Biochemist: Which surface of the target does this 82-residue minibinder cover? The target is an EfeO-type cupredoxin-like domain-containing protein from unclassified Chloroflexota.

The target sequence is: MTIDLVTRNMAFDKTTITVPAGALMTINFDNQDSVPHNFALYTDSSAATSIFVGQTIGKGSLTYKFTAPSTPGSYFFRCDVHPTSMTGTFVVS

The starting binder is: SEAEKRRIDRAYDTFNKYWVEYQETRIVSRNMSISLRNLFKAVHATRDQEVKSYFRDLLVLLYKKVPDPRFKRQVRYYLKNL

Predicted complex (target, then binder):
């Protein structure tokens, strides 16, 4: 499953991502800010347990590949560089 | 100001080049250290508290991810003086 994810003005262009359980994910990540960003997926908002931690990049693009959780539910994603201001919900259905 | 913003953006662009390189090599280069210092100076000069806050978050991440003790001392100094 392929998702385009853009960061601009210190924000993700979407704050909810919904995918099938166990989906093979491709995230086309496009950072339009000079400030570095990434995409990182955690089991919950504590960010204690990571599922996928994307490489941090400055202005530019890269592709992240990972397997979505097999258990349906709501998961937490963020930019690890800006963990309080750049967050979202990763919904597995 | 626009001039400050452009200087900060250019300083980020330079640091990010060496930060990407570090993630591949795991070696703190002289240029990584110098570019971080220049980025700090550009951010320190601004009065924009959001700009300072975003840079502080980057410094916290760098402190956690980069084990080099000399680099950690540099980052800690910037956290205290930002």
């Amino acid at each position: 499953m392929t998702i385009d994810l853009v960061t601009r003005n210190m924000a993700f262009d979407k704050t909810t991502i919904t995918v099938p359980a166990g989906a093979l994910m491709t995230i086309n990540f496009d950072n339009q800010d000079s400030v570095p960003h990434n995409f990182a997926l955690y089991t919950d908002s504590s960010a204690a347990t990571s599922i996928f931690v994307g490489q941090t990049i400055g202005k530019g693009s890269l592709t992240y590949k990972f397997t979505a959780p097999s258990t349906p539910g709501s998961y937490f994603f963020r930019c690890d560089v800006h963990p309080t201001s750049m967050t979202g919900t990763f919904v597995v259905s | 100001s626009e001039a400050e913003k452009r200087r900060i953006d250019r300083a980020y662009d330079t640091f990010n080049k060496y930060w990407v390189e570090y993630q591949e090599t795991r070696i703190v280069s002289r240029n990584m250290s110098i570019s971080l210092r220049n980025l700090f100076k550009a951010v320190h000069a601004t009065r924009d508290q959001e700009v300072k806050s975003y840079f502080r978050d980057l410094l916290v991440l760098l402190y956690k991810k980069v084990p080099d003790p000399r680099f950690k001392r540099q980052v800690r100094y910037y956290l205290k003086n930002l």

Structural biologist: It covers a patch of loops, including the target's Met10, Ser34 to Pro36, Thr56, Gly58, Val81 and His82, using its first and third helices. All structures and outcomes here are computed, and none reflects a measured affinity.

Biochemist: What happens in the first trial, with Y12A in helix 1 and Y54Q in helix 3?

Structural biologist: The pair scores far below the start, our initial template, and cannot be placed reliably. The binder's Tyr12 lies against the target's Ser34, Val35 and Pro36, and its Tyr54 against Met10 and His82. Both rings go at once, so neither edit can be singled out.

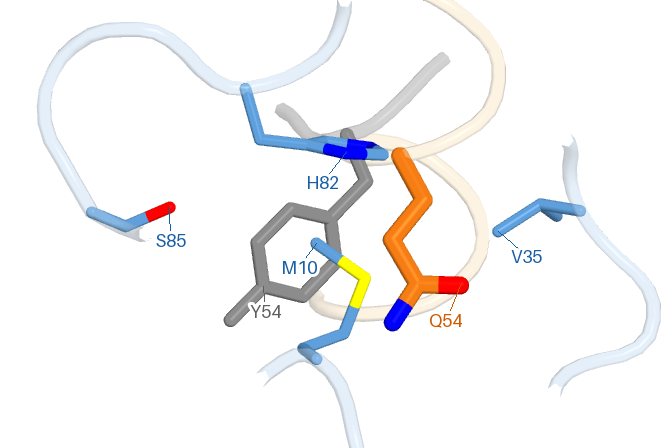
Y54Q near Met10, Val35 and His82, with the old side chain gray, the new one orange and target residues blue. In every panel, a dashed line is a polar contact in that particular model; only those that persist from model to model count as bonds in the text.

Biochemist: And Y54F alone?

Structural biologist: It is predicted to bind far more weakly, with no dependable pose. Only the hydroxyl is removed, which suggests that a purely nonpolar ring is a poor fit beside the target's Met10 and His82.

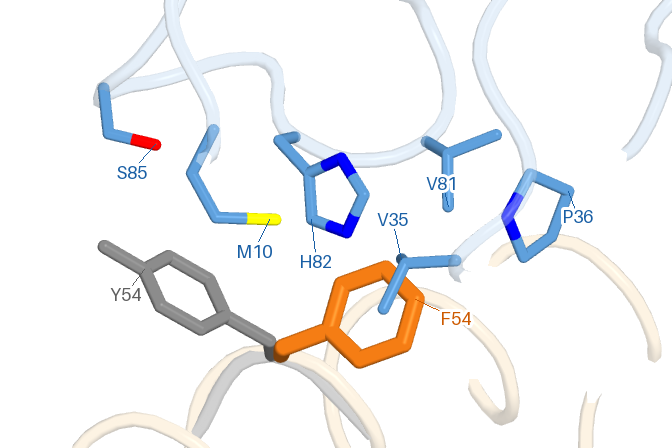
Y54F laid onto the earlier pose, near Met10, Val81 and His82.

Biochemist: What about A42L, in helix 2?

Structural biologist: The score is essentially unchanged. Neither alanine nor leucine makes steady contact with the target, so the template stays.

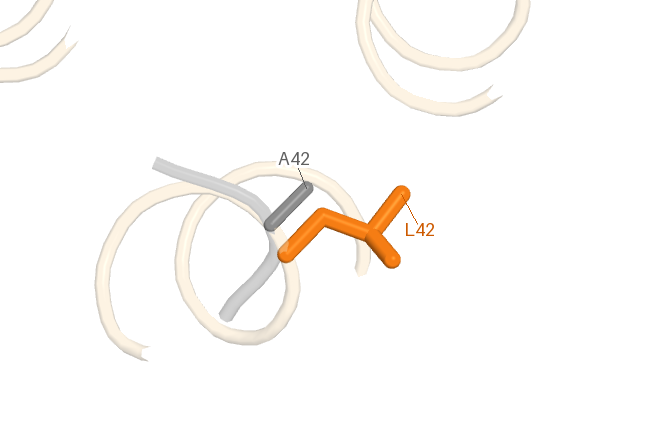
A42L, with no target residue close enough to draw.

Biochemist: How do D9N and N16I fare together in helix 1?

Structural biologist: They are expected to reduce affinity sharply, and the binder's placement becomes uncertain. In the template, Asp9 touches the target's Ser34, while Asn16 hydrogen-bonds to the Ser34 backbone and rests against Pro36 and Gly58. Isoleucine's side chain cannot make that bond, though either edit could be responsible.

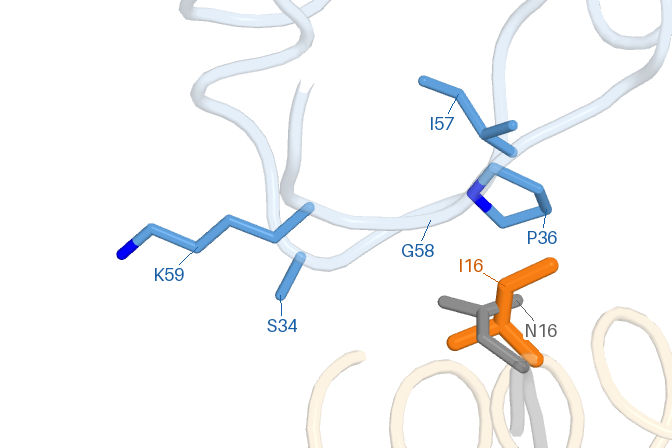
N16I near Ser34, Pro36 and Gly58.

Biochemist: What does Y54E do?

Structural biologist: The modelled interaction gets stronger, and this becomes the template. Glutamate keeps the contact with the target's Met10 and gives up His82, so the ring is dispensable. Perhaps its methylenes suit the methionine while its polar tip suits the surrounding water.

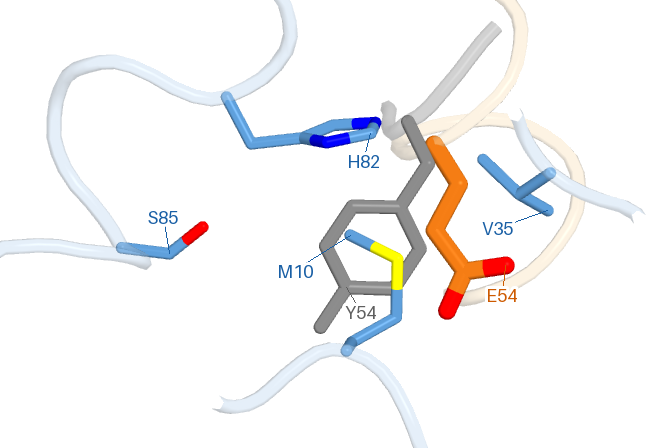
Y54E near Met10, Val35 and His82.

Biochemist: And R7E in helix 1 with S35A in helix 2?

Structural biologist: That design scores below the template. Neither binder position touches the target steadily, before or after, so the contacts leave the drop unexplained.

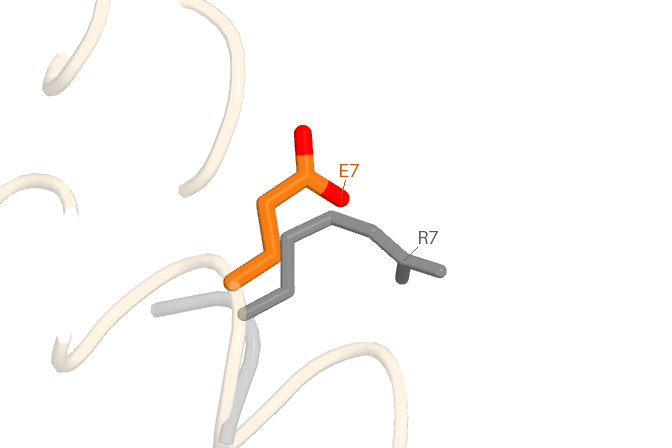
R7E, with no target residue near enough to show.

Biochemist: What comes of L58I, in helix 3?

Structural biologist: It is predicted to bind much worse, and no trustworthy pose emerges. The binder's Leu58 nestles against the target's Pro36 and Val81. Isoleucine is equally hydrophobic but branches closer to the backbone, so shape probably matters here.

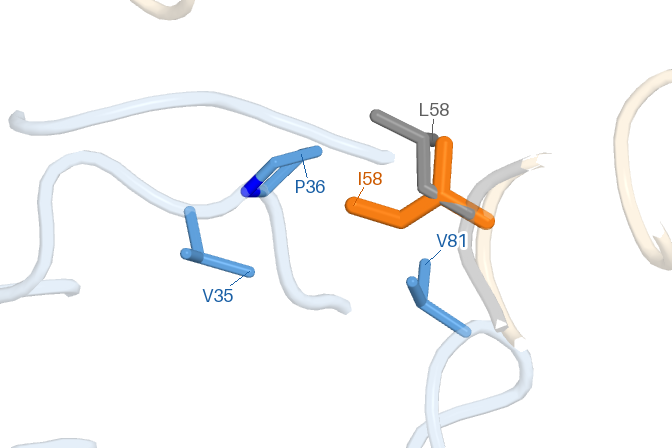
L58I near Val35, Pro36 and Val81.

Biochemist: And L61Y, a turn further along?

Structural biologist: That edit is expected to enhance affinity greatly, and it joins Glu54 in the template. Leucine touches only the target's Val81. Tyrosine keeps that contact, reaches Asp80 and hydrogen-bonds to Thr56. Its longer, polar-tipped side chain seems well matched to a site with both hydrophobic and polar groups.

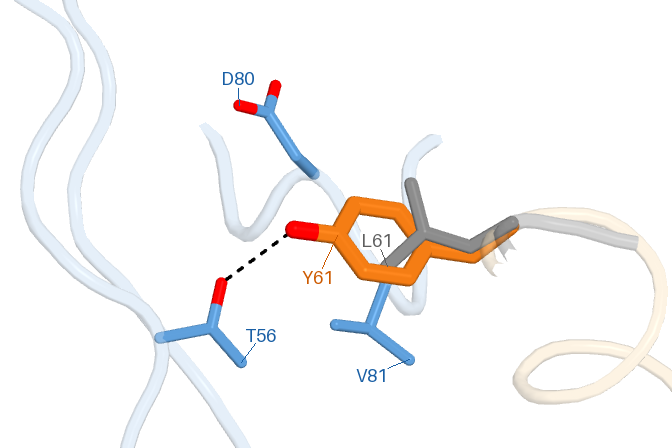
L61Y near Thr56, Asp80 and Val81.

Biochemist: How does Y12M compare with that template?

Structural biologist: The modelled interaction gets weaker. Methionine still meets the target's Ser34 and Val35 but loses Pro36, a good partner for an aromatic ring. The hydrogen bond to Ser34 also passes from the binder's Asp13 to its Asp9.

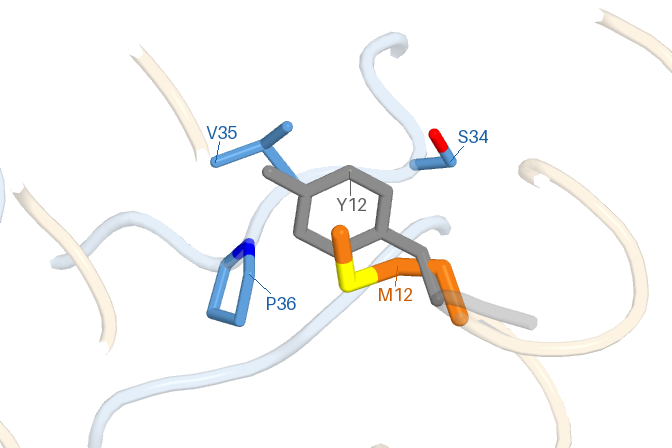
Y12M near Ser34, Val35 and Pro36.

Biochemist: What about Y12K?

Structural biologist: It scores far below the template, without a credible pose. Lysine replaces a broad ring with a flexible, charged chain, plausibly a poor cover for the target's Val35 and Pro36.

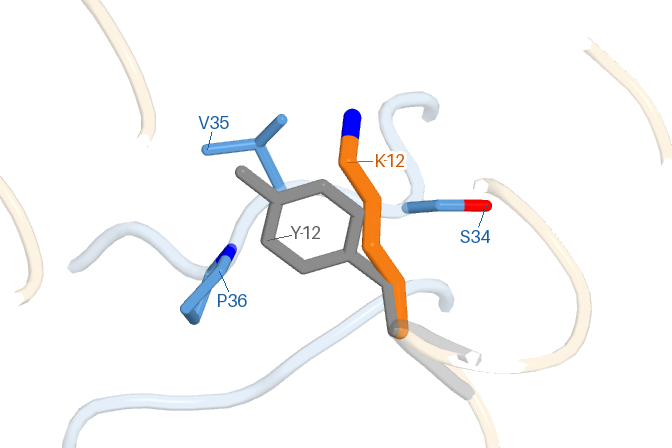
Y12K laid onto the earlier pose, near Ser34, Val35 and Pro36.

Biochemist: And Y12F?

Structural biologist: It is predicted to bind far worse. Phenylalanine keeps tyrosine's contacts with the target's Ser34, Val35 and Pro36, yet the Ser34 hydrogen bond again moves from Asp13 to Asp9. The hydroxyl apparently matters, though the contacts don't explain why this drop is larger than methionine's.

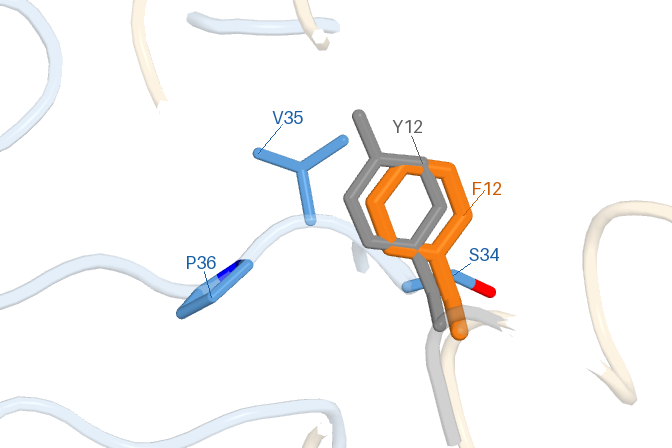
Y12F near Ser34, Val35 and Pro36.

Biochemist: What does the neighbouring edit D13L do?

Structural biologist: The modelled interaction gets much weaker. The binder's Asp13 hydrogen-bonds to the target's Ser34, whereas leucine makes no steady contact. Asp9 takes up a bond to Ser34, but that seems an inadequate substitute.

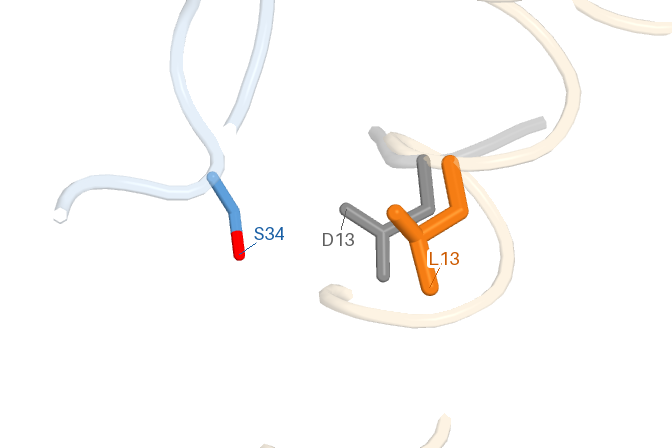
D13L near Ser34.

Biochemist: Back in helix 3, how does E54R do?

Structural biologist: It scores about level with the template, so Glu54 stays. Arginine touches the target's Met10 just as glutamate does. The sign of the charge appears unimportant, and both offer methylenes ending in a polar group.

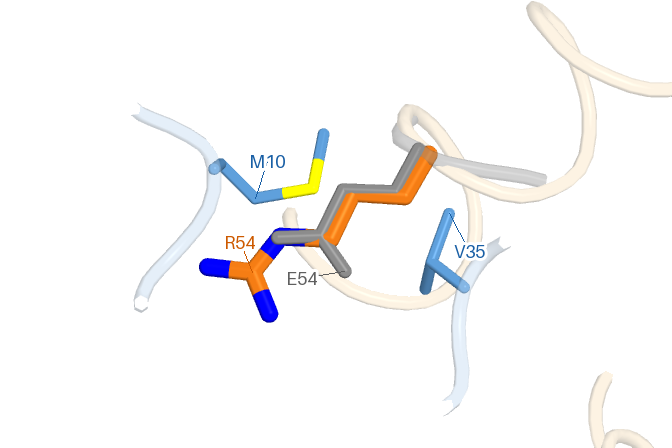
E54R near Met10 and Val35.

Biochemist: And D57L, in the same helix?

Structural biologist: Predicted affinity hardly moves, and the edit is not kept. Aspartate and leucine both lie against the target's His82, so that contact seems not to need the negative charge.

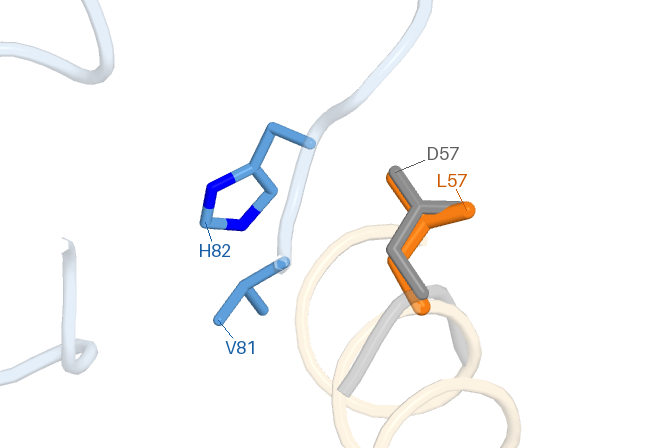
D57L near Val81 and His82.

Biochemist: What happens with Y61S?

Structural biologist: It is predicted to bind far more weakly, and its position on the target is uncertain. Serine has a hydroxyl, but is presumably too short to reach the target's Thr56 or cover Asp80 and Val81 as tyrosine does.

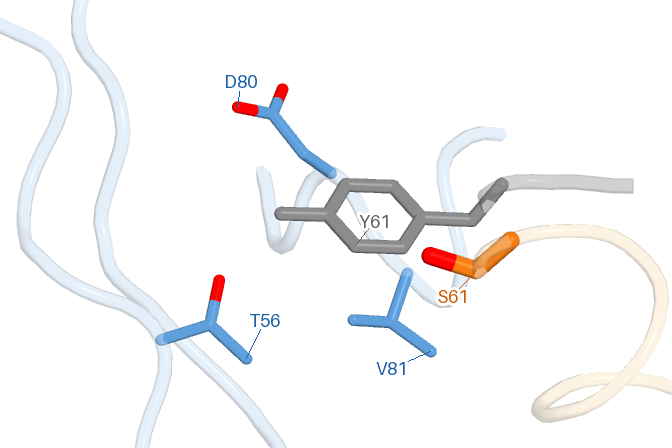
Y61S near Thr56, Asp80 and Val81.

Biochemist: And N16E combined with Y61W?

Structural biologist: Together they score far below the template, with no reliable pose. Glutamate cannot donate a hydrogen bond to the target's Ser34 backbone as Asn16 can, and tryptophan lacks Tyr61's hydroxyl for bonding to Thr56. Either change, or both, could account for it.

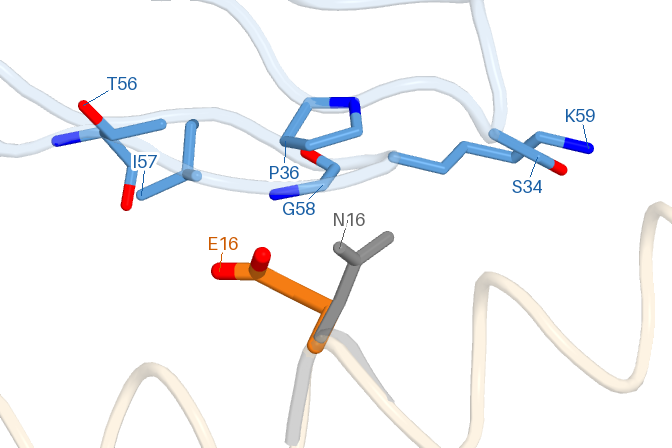
N16E laid onto the earlier pose, near Ser34, Pro36 and Gly58.

Biochemist: What about W19L in helix 1 with D57S in helix 3?

Structural biologist: This design is predicted to bind more tightly and becomes the template. Trp19 lies against the target's Thr56, whereas Leu19 meets Pro36. Ser57 only grazes Val81 and His82, where Asp57 rests on His82. The binder's Val20 gains contact with Ile57, and its Gln23 and Tyr61 now also press against Thr56. Removing the bulky tryptophan may let these neighbours settle closer, but neither edit is tested alone.

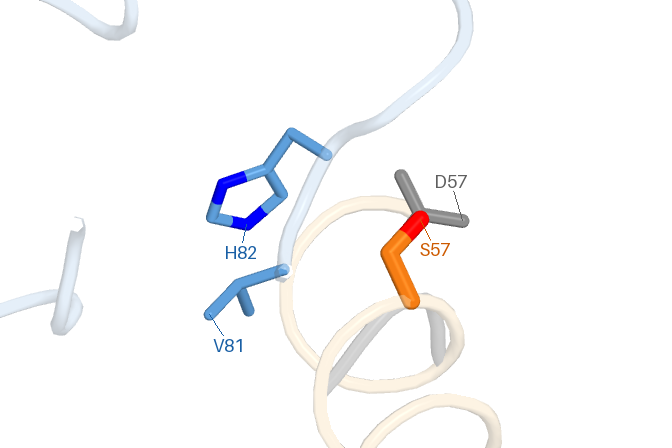
D57S near Val81 and His82.

Biochemist: How does E54I fare?

Structural biologist: It is expected to reduce affinity greatly. The binder adopts a different pose, with Ile54 against the target's Asp80, whereas Glu54 touches Met10. As with phenylalanine, the missing polar end may be the problem.

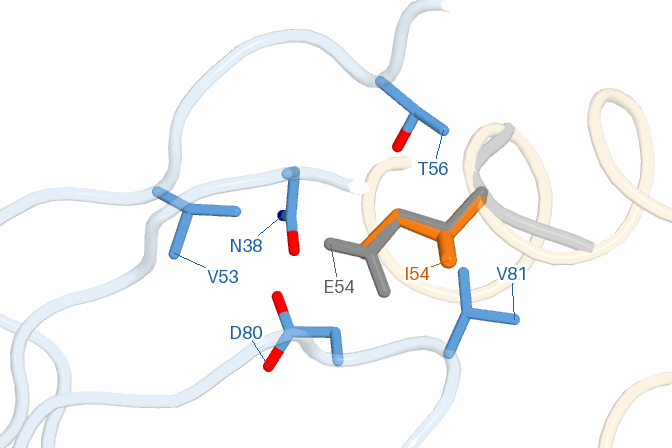
E54I with the old binder laid onto the new pose, near Thr56, Asp80 and Val81.

Biochemist: Which design is best overall?

Structural biologist: The one carrying W19L, Y54E, D57S and L61Y. It scores far above the start, and its interface is predicted with confidence.

Its sequence is: SEAEKRRIDRAYDTFNKYLVEYQETRIVSRNMSISLRNLFKAVHATRDQEVKSEFRSLLVYLYKKVPDPRFKRQVRYYLKNL

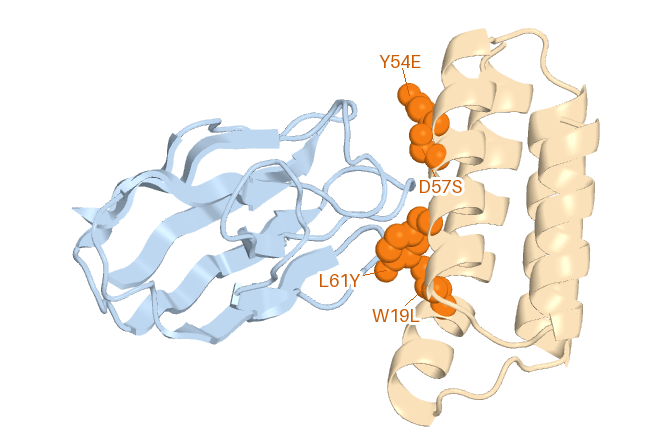
The final complex, with the target pale blue, the binder pale orange and side chains that differ from the start as orange spheres.

Biochemist: So what does this target want from a binder?

Structural biologist: On helix 1, the predictions favor Tyr12 over the target's Ser34 to Pro36, and Asp13 hydrogen-bonding to Ser34. Asn16 and Gln23 bond to the backbone of the target's Ser34 and Thr56, though neither is edited alone. Leu19 and Val20 add hydrophobic contact with Pro36 and Ile57, with Leu19 favored only as tested alongside Ser57.

On helix 3, they favor Leu58 against the target's Pro36 and Val81, and Tyr61 spanning Thr56, Asp80 and Val81. Binder position 54, beside Met10, does best with a long, charged side chain of either sign, while position 57 seems tolerant.

The predictions argue against methionine, lysine or phenylalanine at binder position 12, leucine at 13, phenylalanine or isoleucine at 54, isoleucine at 58 and serine at 61. Even conservative swaps can be costly here, so they favor preserving both the shape of the hydrophobic contacts and the polar groups around them.